Designing a minibinder against a DUF1877 protein from Acinetobacter

The surface our binder covers spans two helices of the target and the strands beside them. It mixes hydrophobic side chains with glutamates, histidines and an arginine. The target is a DUF1877 domain-containing protein from Acinetobacter, and the binder is a helical minibinder of 65 residues.

Here is the target sequence: MDTLLLSIPPNALEMLILESISVDDVLNSEHIESHLLLGKNWKILQTLLQGSFKSGTSLLALSVQAEHHLAERQKQLTEVRYNTAVRVVEVQEALAKLDIDDFKKHMQTTCLKRLEQEHGIQTESIELQFAELSLVFAQLRNFYEHAAKHTYAVISVTSDNLVPTSLI

And here is the starting design: SARALLDYGRDILAHLPPDAKEDKAELERVMREFVDSGGSPRTARRLMPVIIRLDAKVLRYRAAQ

The binder's first helix runs past the target's Ile17, His68, Tyr82 and Thr84. Its third helix reaches from the target's Glu14 and Leu18 across to Val86 and Glu93. All structures and outcomes here are computed, with a prediction rather than an assay deciding each comparison. Every trial is built on and compared with the working design, the best one so far.

We begin with Y8A and L59V together. The binder's Tyr8 lies against the target's Leu13, Glu14, Ile17 and Thr84 and makes a backbone hydrogen bond with Tyr82, while its Leu59 rests on Ala85 and Val86. This variant is predicted to bind the target far worse, and we keep the starting design. No reliable complex emerges. Both side chains shrink, so this trial alone cannot apportion the blame.

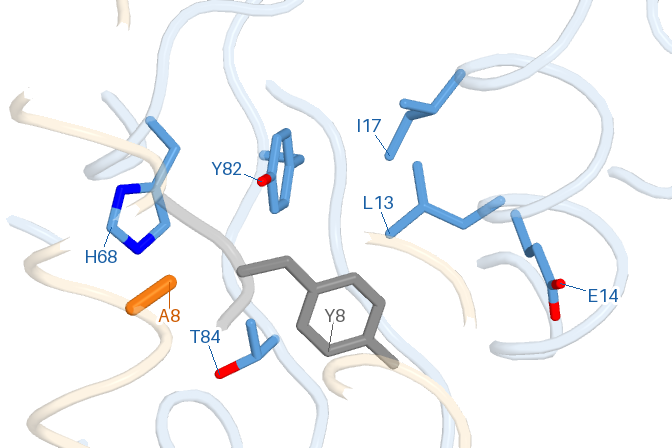
Y8A near the target's Leu13, Ile17, Tyr82 and Thr84, with the old side chain gray, the new one orange and target residues blue. Each close-up shows one of several predicted models, with close polar atoms joined by dashes; the text follows the consensus of the predictions, so the two can differ.

Trial 2 is A4L. The binder's Ala4 sits against the target's Ile17 and has a backbone hydrogen bond with Tyr82. Here leucine sharply lowers predicted binding, and the binder's placement becomes uncertain. A branched side chain probably needs more room than this site offers.

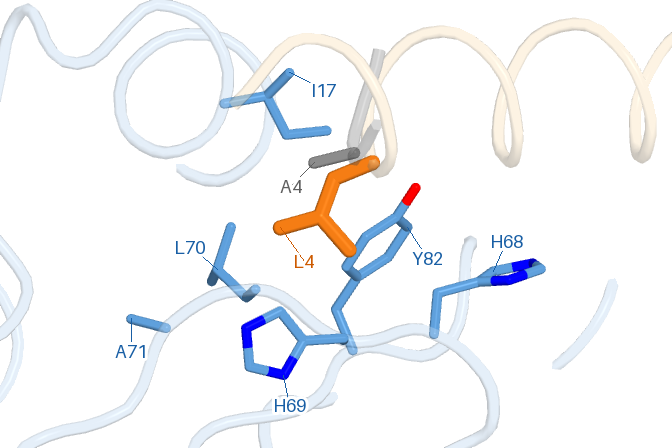
A4L laid onto the earlier design's pose, with the target's Ile17, His69, Leu70 and Tyr82.

Trial 3 is Y8M, replacing the binder's ring beside the target's Leu13, Glu14, Ile17 and Thr84. With Y8M, the binder is expected to bind much less tightly, and there is no dependable pose to inspect. Methionine is hydrophobic too, so the ring's broad, rigid shape may be what matters.

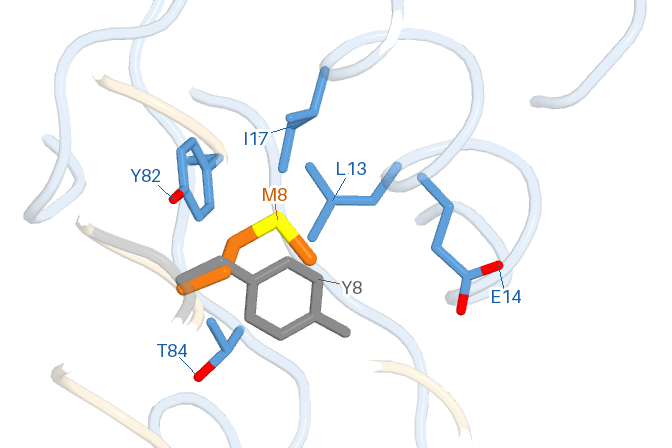
Y8M laid onto the earlier design's pose, with the target's Leu13, Glu14, Ile17 and Thr84.

Trial 4 moves to the binder's third helix with I52M, where Ile52 leans on the target's Glu14. Were the binder to take on I52M, the predicted result would be an improvement in binding. Met52 keeps that contact and also reaches the target's Pro10. Its longer, unbranched chain plausibly covers nonpolar surface that isoleucine cannot reach. I52M enters the working design.

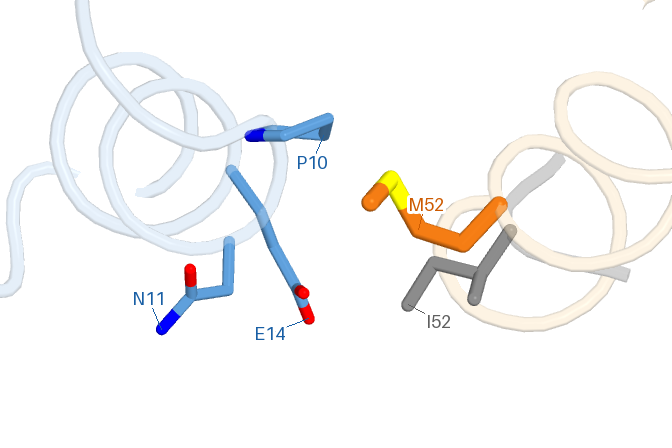
I52M beside the target's Pro10, Asn11 and Glu14.

Trial 5 is Y8A on its own. In the working design, the binder's Tyr8 covers the target's Leu13, Ile17 and Thr84. The Y8A variant is predicted to bind far worse, with no trustworthy placement. So losing the ring is enough without any change at position 59, presumably because a methyl group leaves the patch uncovered.

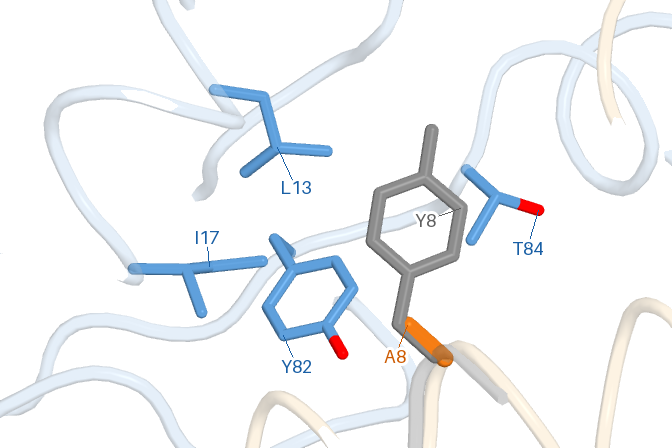
Y8A laid onto the earlier design's pose, with the target's Leu13, Ile17, Tyr82 and Thr84.

Trial 6 pairs L59V with R62M. The binder's Leu59 touches the target's Ala85, Val86 and Thr151, and its Arg62 forms salt bridges with Glu90 and Glu93. Here the pair lowers predicted binding, and neither is kept. Val59 retains the same partners, while Met62 settles against Val86, Val89 and Glu90. Elsewhere, the binder's Asp11 gains contact with the target's His68 and a salt bridge with Arg87. Losing the positive charge beside the glutamates is a likely cost, but the smaller valine may contribute.

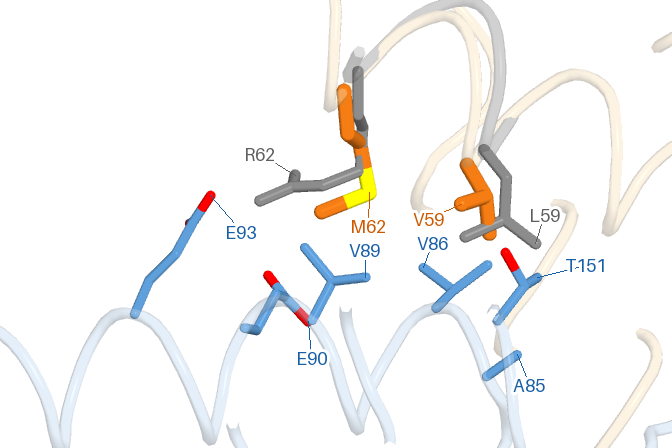
L59V and R62M with the target's Ala85, Val86, Val89, Glu90, Glu93 and Thr151.

Trial 7 is Y8S, again at the binder's contact with the target's Leu13, Ile17 and Thr84. With Y8S, the binder is expected to bind far less tightly, and the model cannot place it convincingly. Serine offers a hydroxyl, as tyrosine does, but probably too little nonpolar surface.

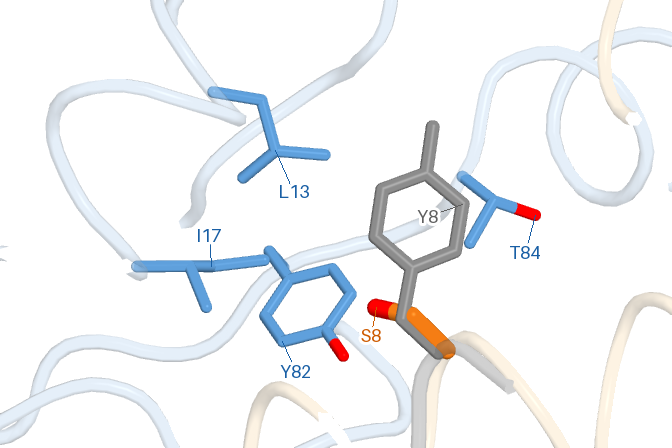
Y8S laid onto the earlier design's pose, with the target's Leu13, Ile17, Tyr82 and Thr84.

Trial 8 is D7S. The binder's Asp7 lies against the target's His68. Were the binder to take on D7S, we would expect a large loss of binding. No credible arrangement of the two proteins results. A carboxylate can pair favorably with histidine, though the modest contact we see does not fully explain so large an effect.

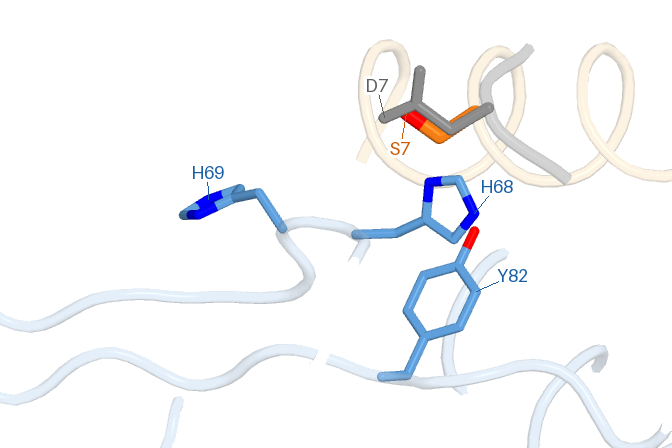
D7S beside the target's His68, His69 and Tyr82.

Trial 9 is M48K. The binder's Met48 spreads across the target's Glu14, Ile17 and Leu18. The M48K variant is predicted to bind the target much worse. Lys48 holds on to Leu18 alone and makes no salt bridge with Glu14. Despite that nearby acid, the site seems to favor a nonpolar chain lying along the target's helix.

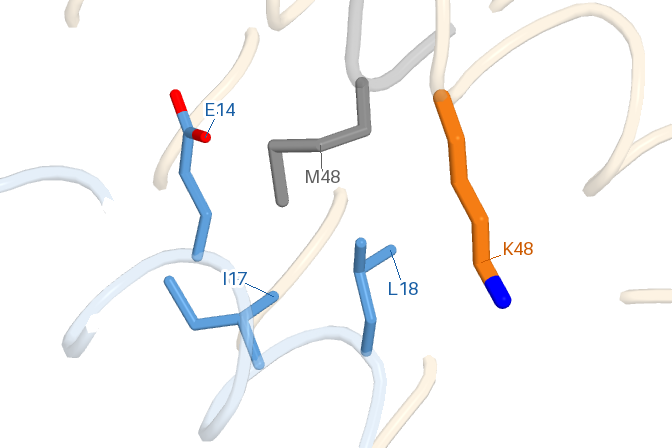
M48K against the target's Glu14, Ile17 and Leu18.

Trial 10 is L5A, at a binder leucine that rests on the target's Ile17. Here the substitution raises predicted binding, and it joins I52M in the working design. Ala5 only grazes Ile17, while the binder's Asp11 gains a salt bridge with the target's Arg87. Less bulk may let the helix seat more comfortably. That bridge also appeared in trial 6, however, so it does not guarantee a gain.

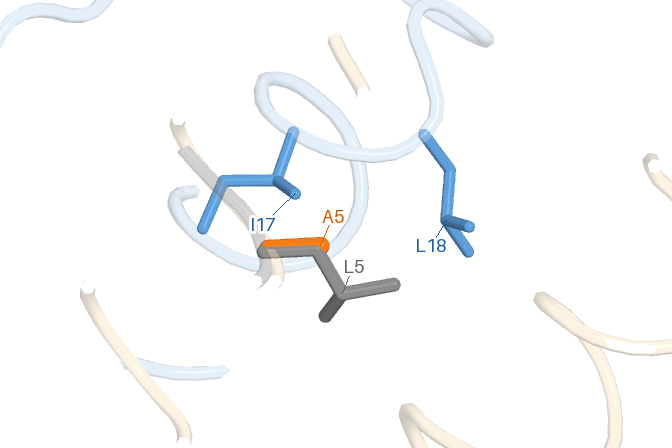
L5A beside the target's Ile17 and Leu18.

Trial 11 combines Y8R and L59V. The binder's Tyr8 now contacts the target's Leu13, Ile17, Tyr82 and Thr84, and its Leu59 contacts Ala85, Val86 and Thr151. With this pair, the binder is expected to bind much less tightly, and its position is unresolved. Arginine would bring charge onto a largely nonpolar patch. The earlier trials make position 8 the likelier cause, although this one does not isolate it.

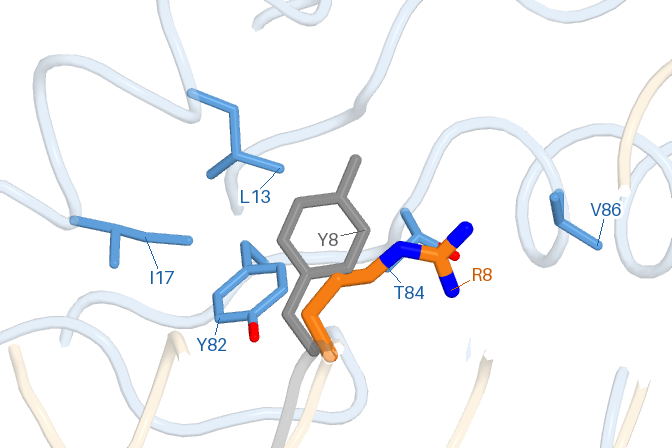
Y8R laid onto the earlier design's pose, with the target's Leu13, Ile17, Tyr82 and Thr84.

Trial 12 is A4G, removing the binder's methyl group that meets the target's Ile17. Were the binder to take on A4G, the predicted result would be a loss of binding. Gly4 preserves the backbone hydrogen bond with the target's Tyr82 but gives up Ile17, and the binder's Tyr8 no longer packs against Tyr82. Glycine also tends to loosen helices. With leucine apparently too large and glycine too small, alanine stays.

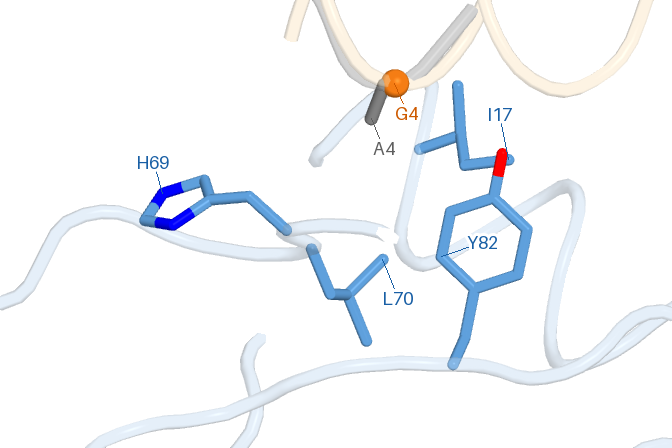
A4G with the target's Ile17, His69, Leu70 and Tyr82.

Trial 13 is D11Y. The binder's Asp11 touches and hydrogen bonds to the target's Thr84 and pairs with Arg87, but it also sits near the like charge of Glu67. The D11Y variant is predicted to bind far worse, and it yields no reliable pose. Any relief from repulsion is probably outweighed by the lost salt bridge and the added bulk.

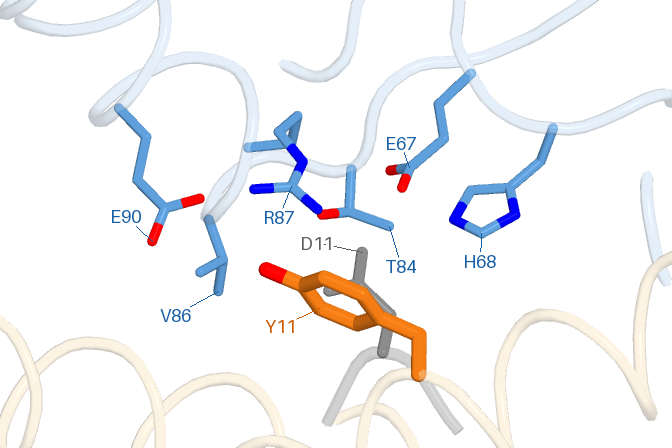
D11Y among the target's Glu67, His68, Thr84 and Arg87.

Trial 14 brings P49A and D55Q. The binder's Pro49 only brushes the target's Glu14, and its Asp55 is just within reach of Ala85 and Val86. Here the pair raises predicted binding, and both enter the working design. Ala49 remains marginal, while Gln55 adds faint contacts with the target's Pro10 and Thr84. Those contacts explain little. Replacing proline may steady the helix, and a neutral amide may be easier to bury than a carboxylate, but we cannot credit either substitution separately.

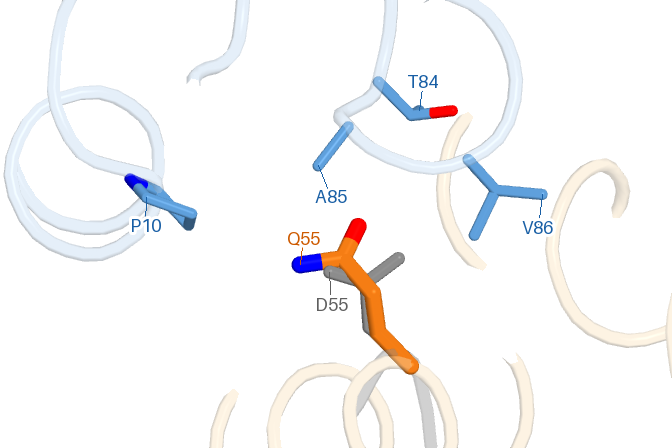
D55Q near the target's Pro10, Thr84, Ala85 and Val86.

Trial 15 applies D11Y to this updated design, where the binder's Asp11 hydrogen bonds to the target's His68 and Thr84 and still pairs with Arg87. With D11Y, the binder is expected to bind far less tightly. This time we have a pose. Tyr11 lies against the target's His68, Thr84, Val86 and Arg87, with hydrogen bonds to Thr84 and the backbone of Arg87. But the salt bridge is gone, and the binder's His15 loses its hold on Val86 and Glu90. The ring seems to make its contacts at a neighbor's expense.

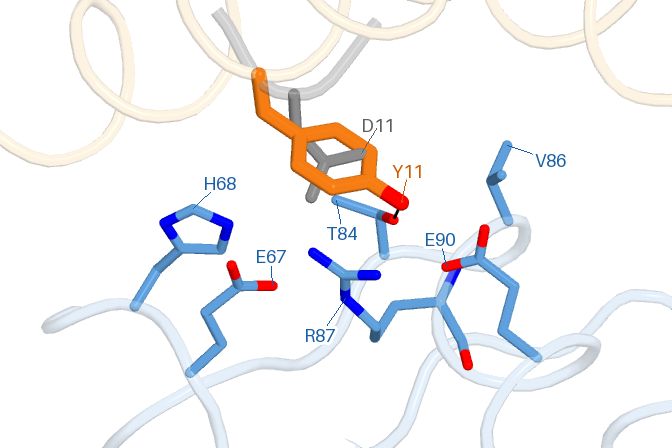
D11Y with the target's His68, Thr84, Val86, Arg87 and Glu90.

Trial 16 joins M48V and V58D. The binder's Met48 covers the target's Glu14, Ile17 and Leu18, and its Val58 rests on Val86. Were the binder to take on both, we would expect a large loss of binding. Val48 no longer reaches Ile17 and Asp58 scarcely meets Val86, although the binder's His15 gains a hydrogen bond with the target's Arg87. Either the shorter chain or the charge beside a hydrophobic residue could be responsible.

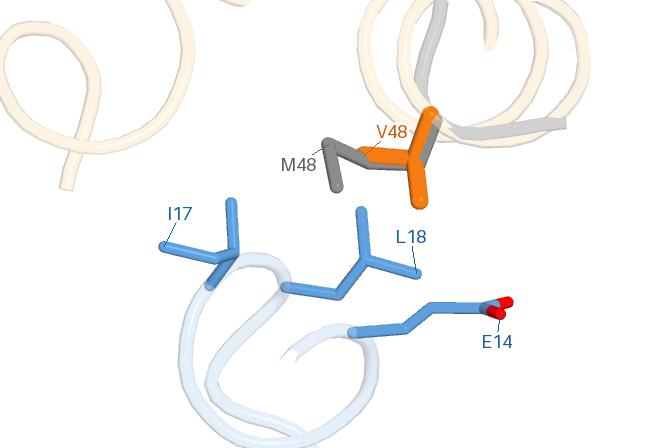
M48V against the target's Glu14, Ile17 and Leu18.

The best design overall is therefore the one from trial 14, carrying L5A, P49A, I52M and D55Q. It is predicted to bind far better than the starting design, and its interface is modelled with confidence.

Here is its sequence: SARAALDYGRDILAHLPPDAKEDKAELERVMREFVDSGGSPRTARRLMAVIMRLQAKVLRYRAAQ

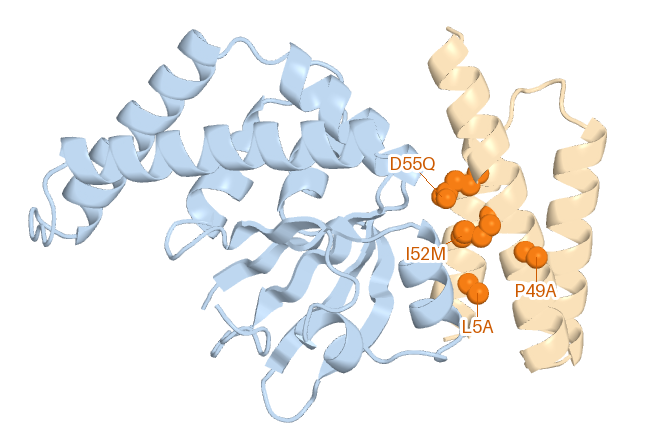
The whole final complex, with the target pale blue, the binder pale orange and the side chains that differ from the start as orange spheres.

So what does this target want? On the binder's first helix, the predictions favor tyrosine at position 8, over the target's Leu13, Ile17, Tyr82 and Thr84, and alanine at positions 4 and 5, near Ile17. They favor aspartate at 7, against the target's His68, and at 11, where it pairs with Arg87 and leaves room for the binder's His15 to meet Val86 and Glu90.

On the third helix, they favor long, flexible nonpolar chains at 48 and 52, covering the target's Pro10, Glu14, Ile17 and Leu18. With less certainty, because these positions changed only in pairs, they favor Ala49 with Gln55, hydrophobic Val58 and Leu59 against the target's Val86, and Arg62 facing Glu93. They argue against replacing the ring at position 8, adding bulk at 4 or 11, removing the side chain at 4, trading the acid at 7 for serine, or putting a positive charge at 48.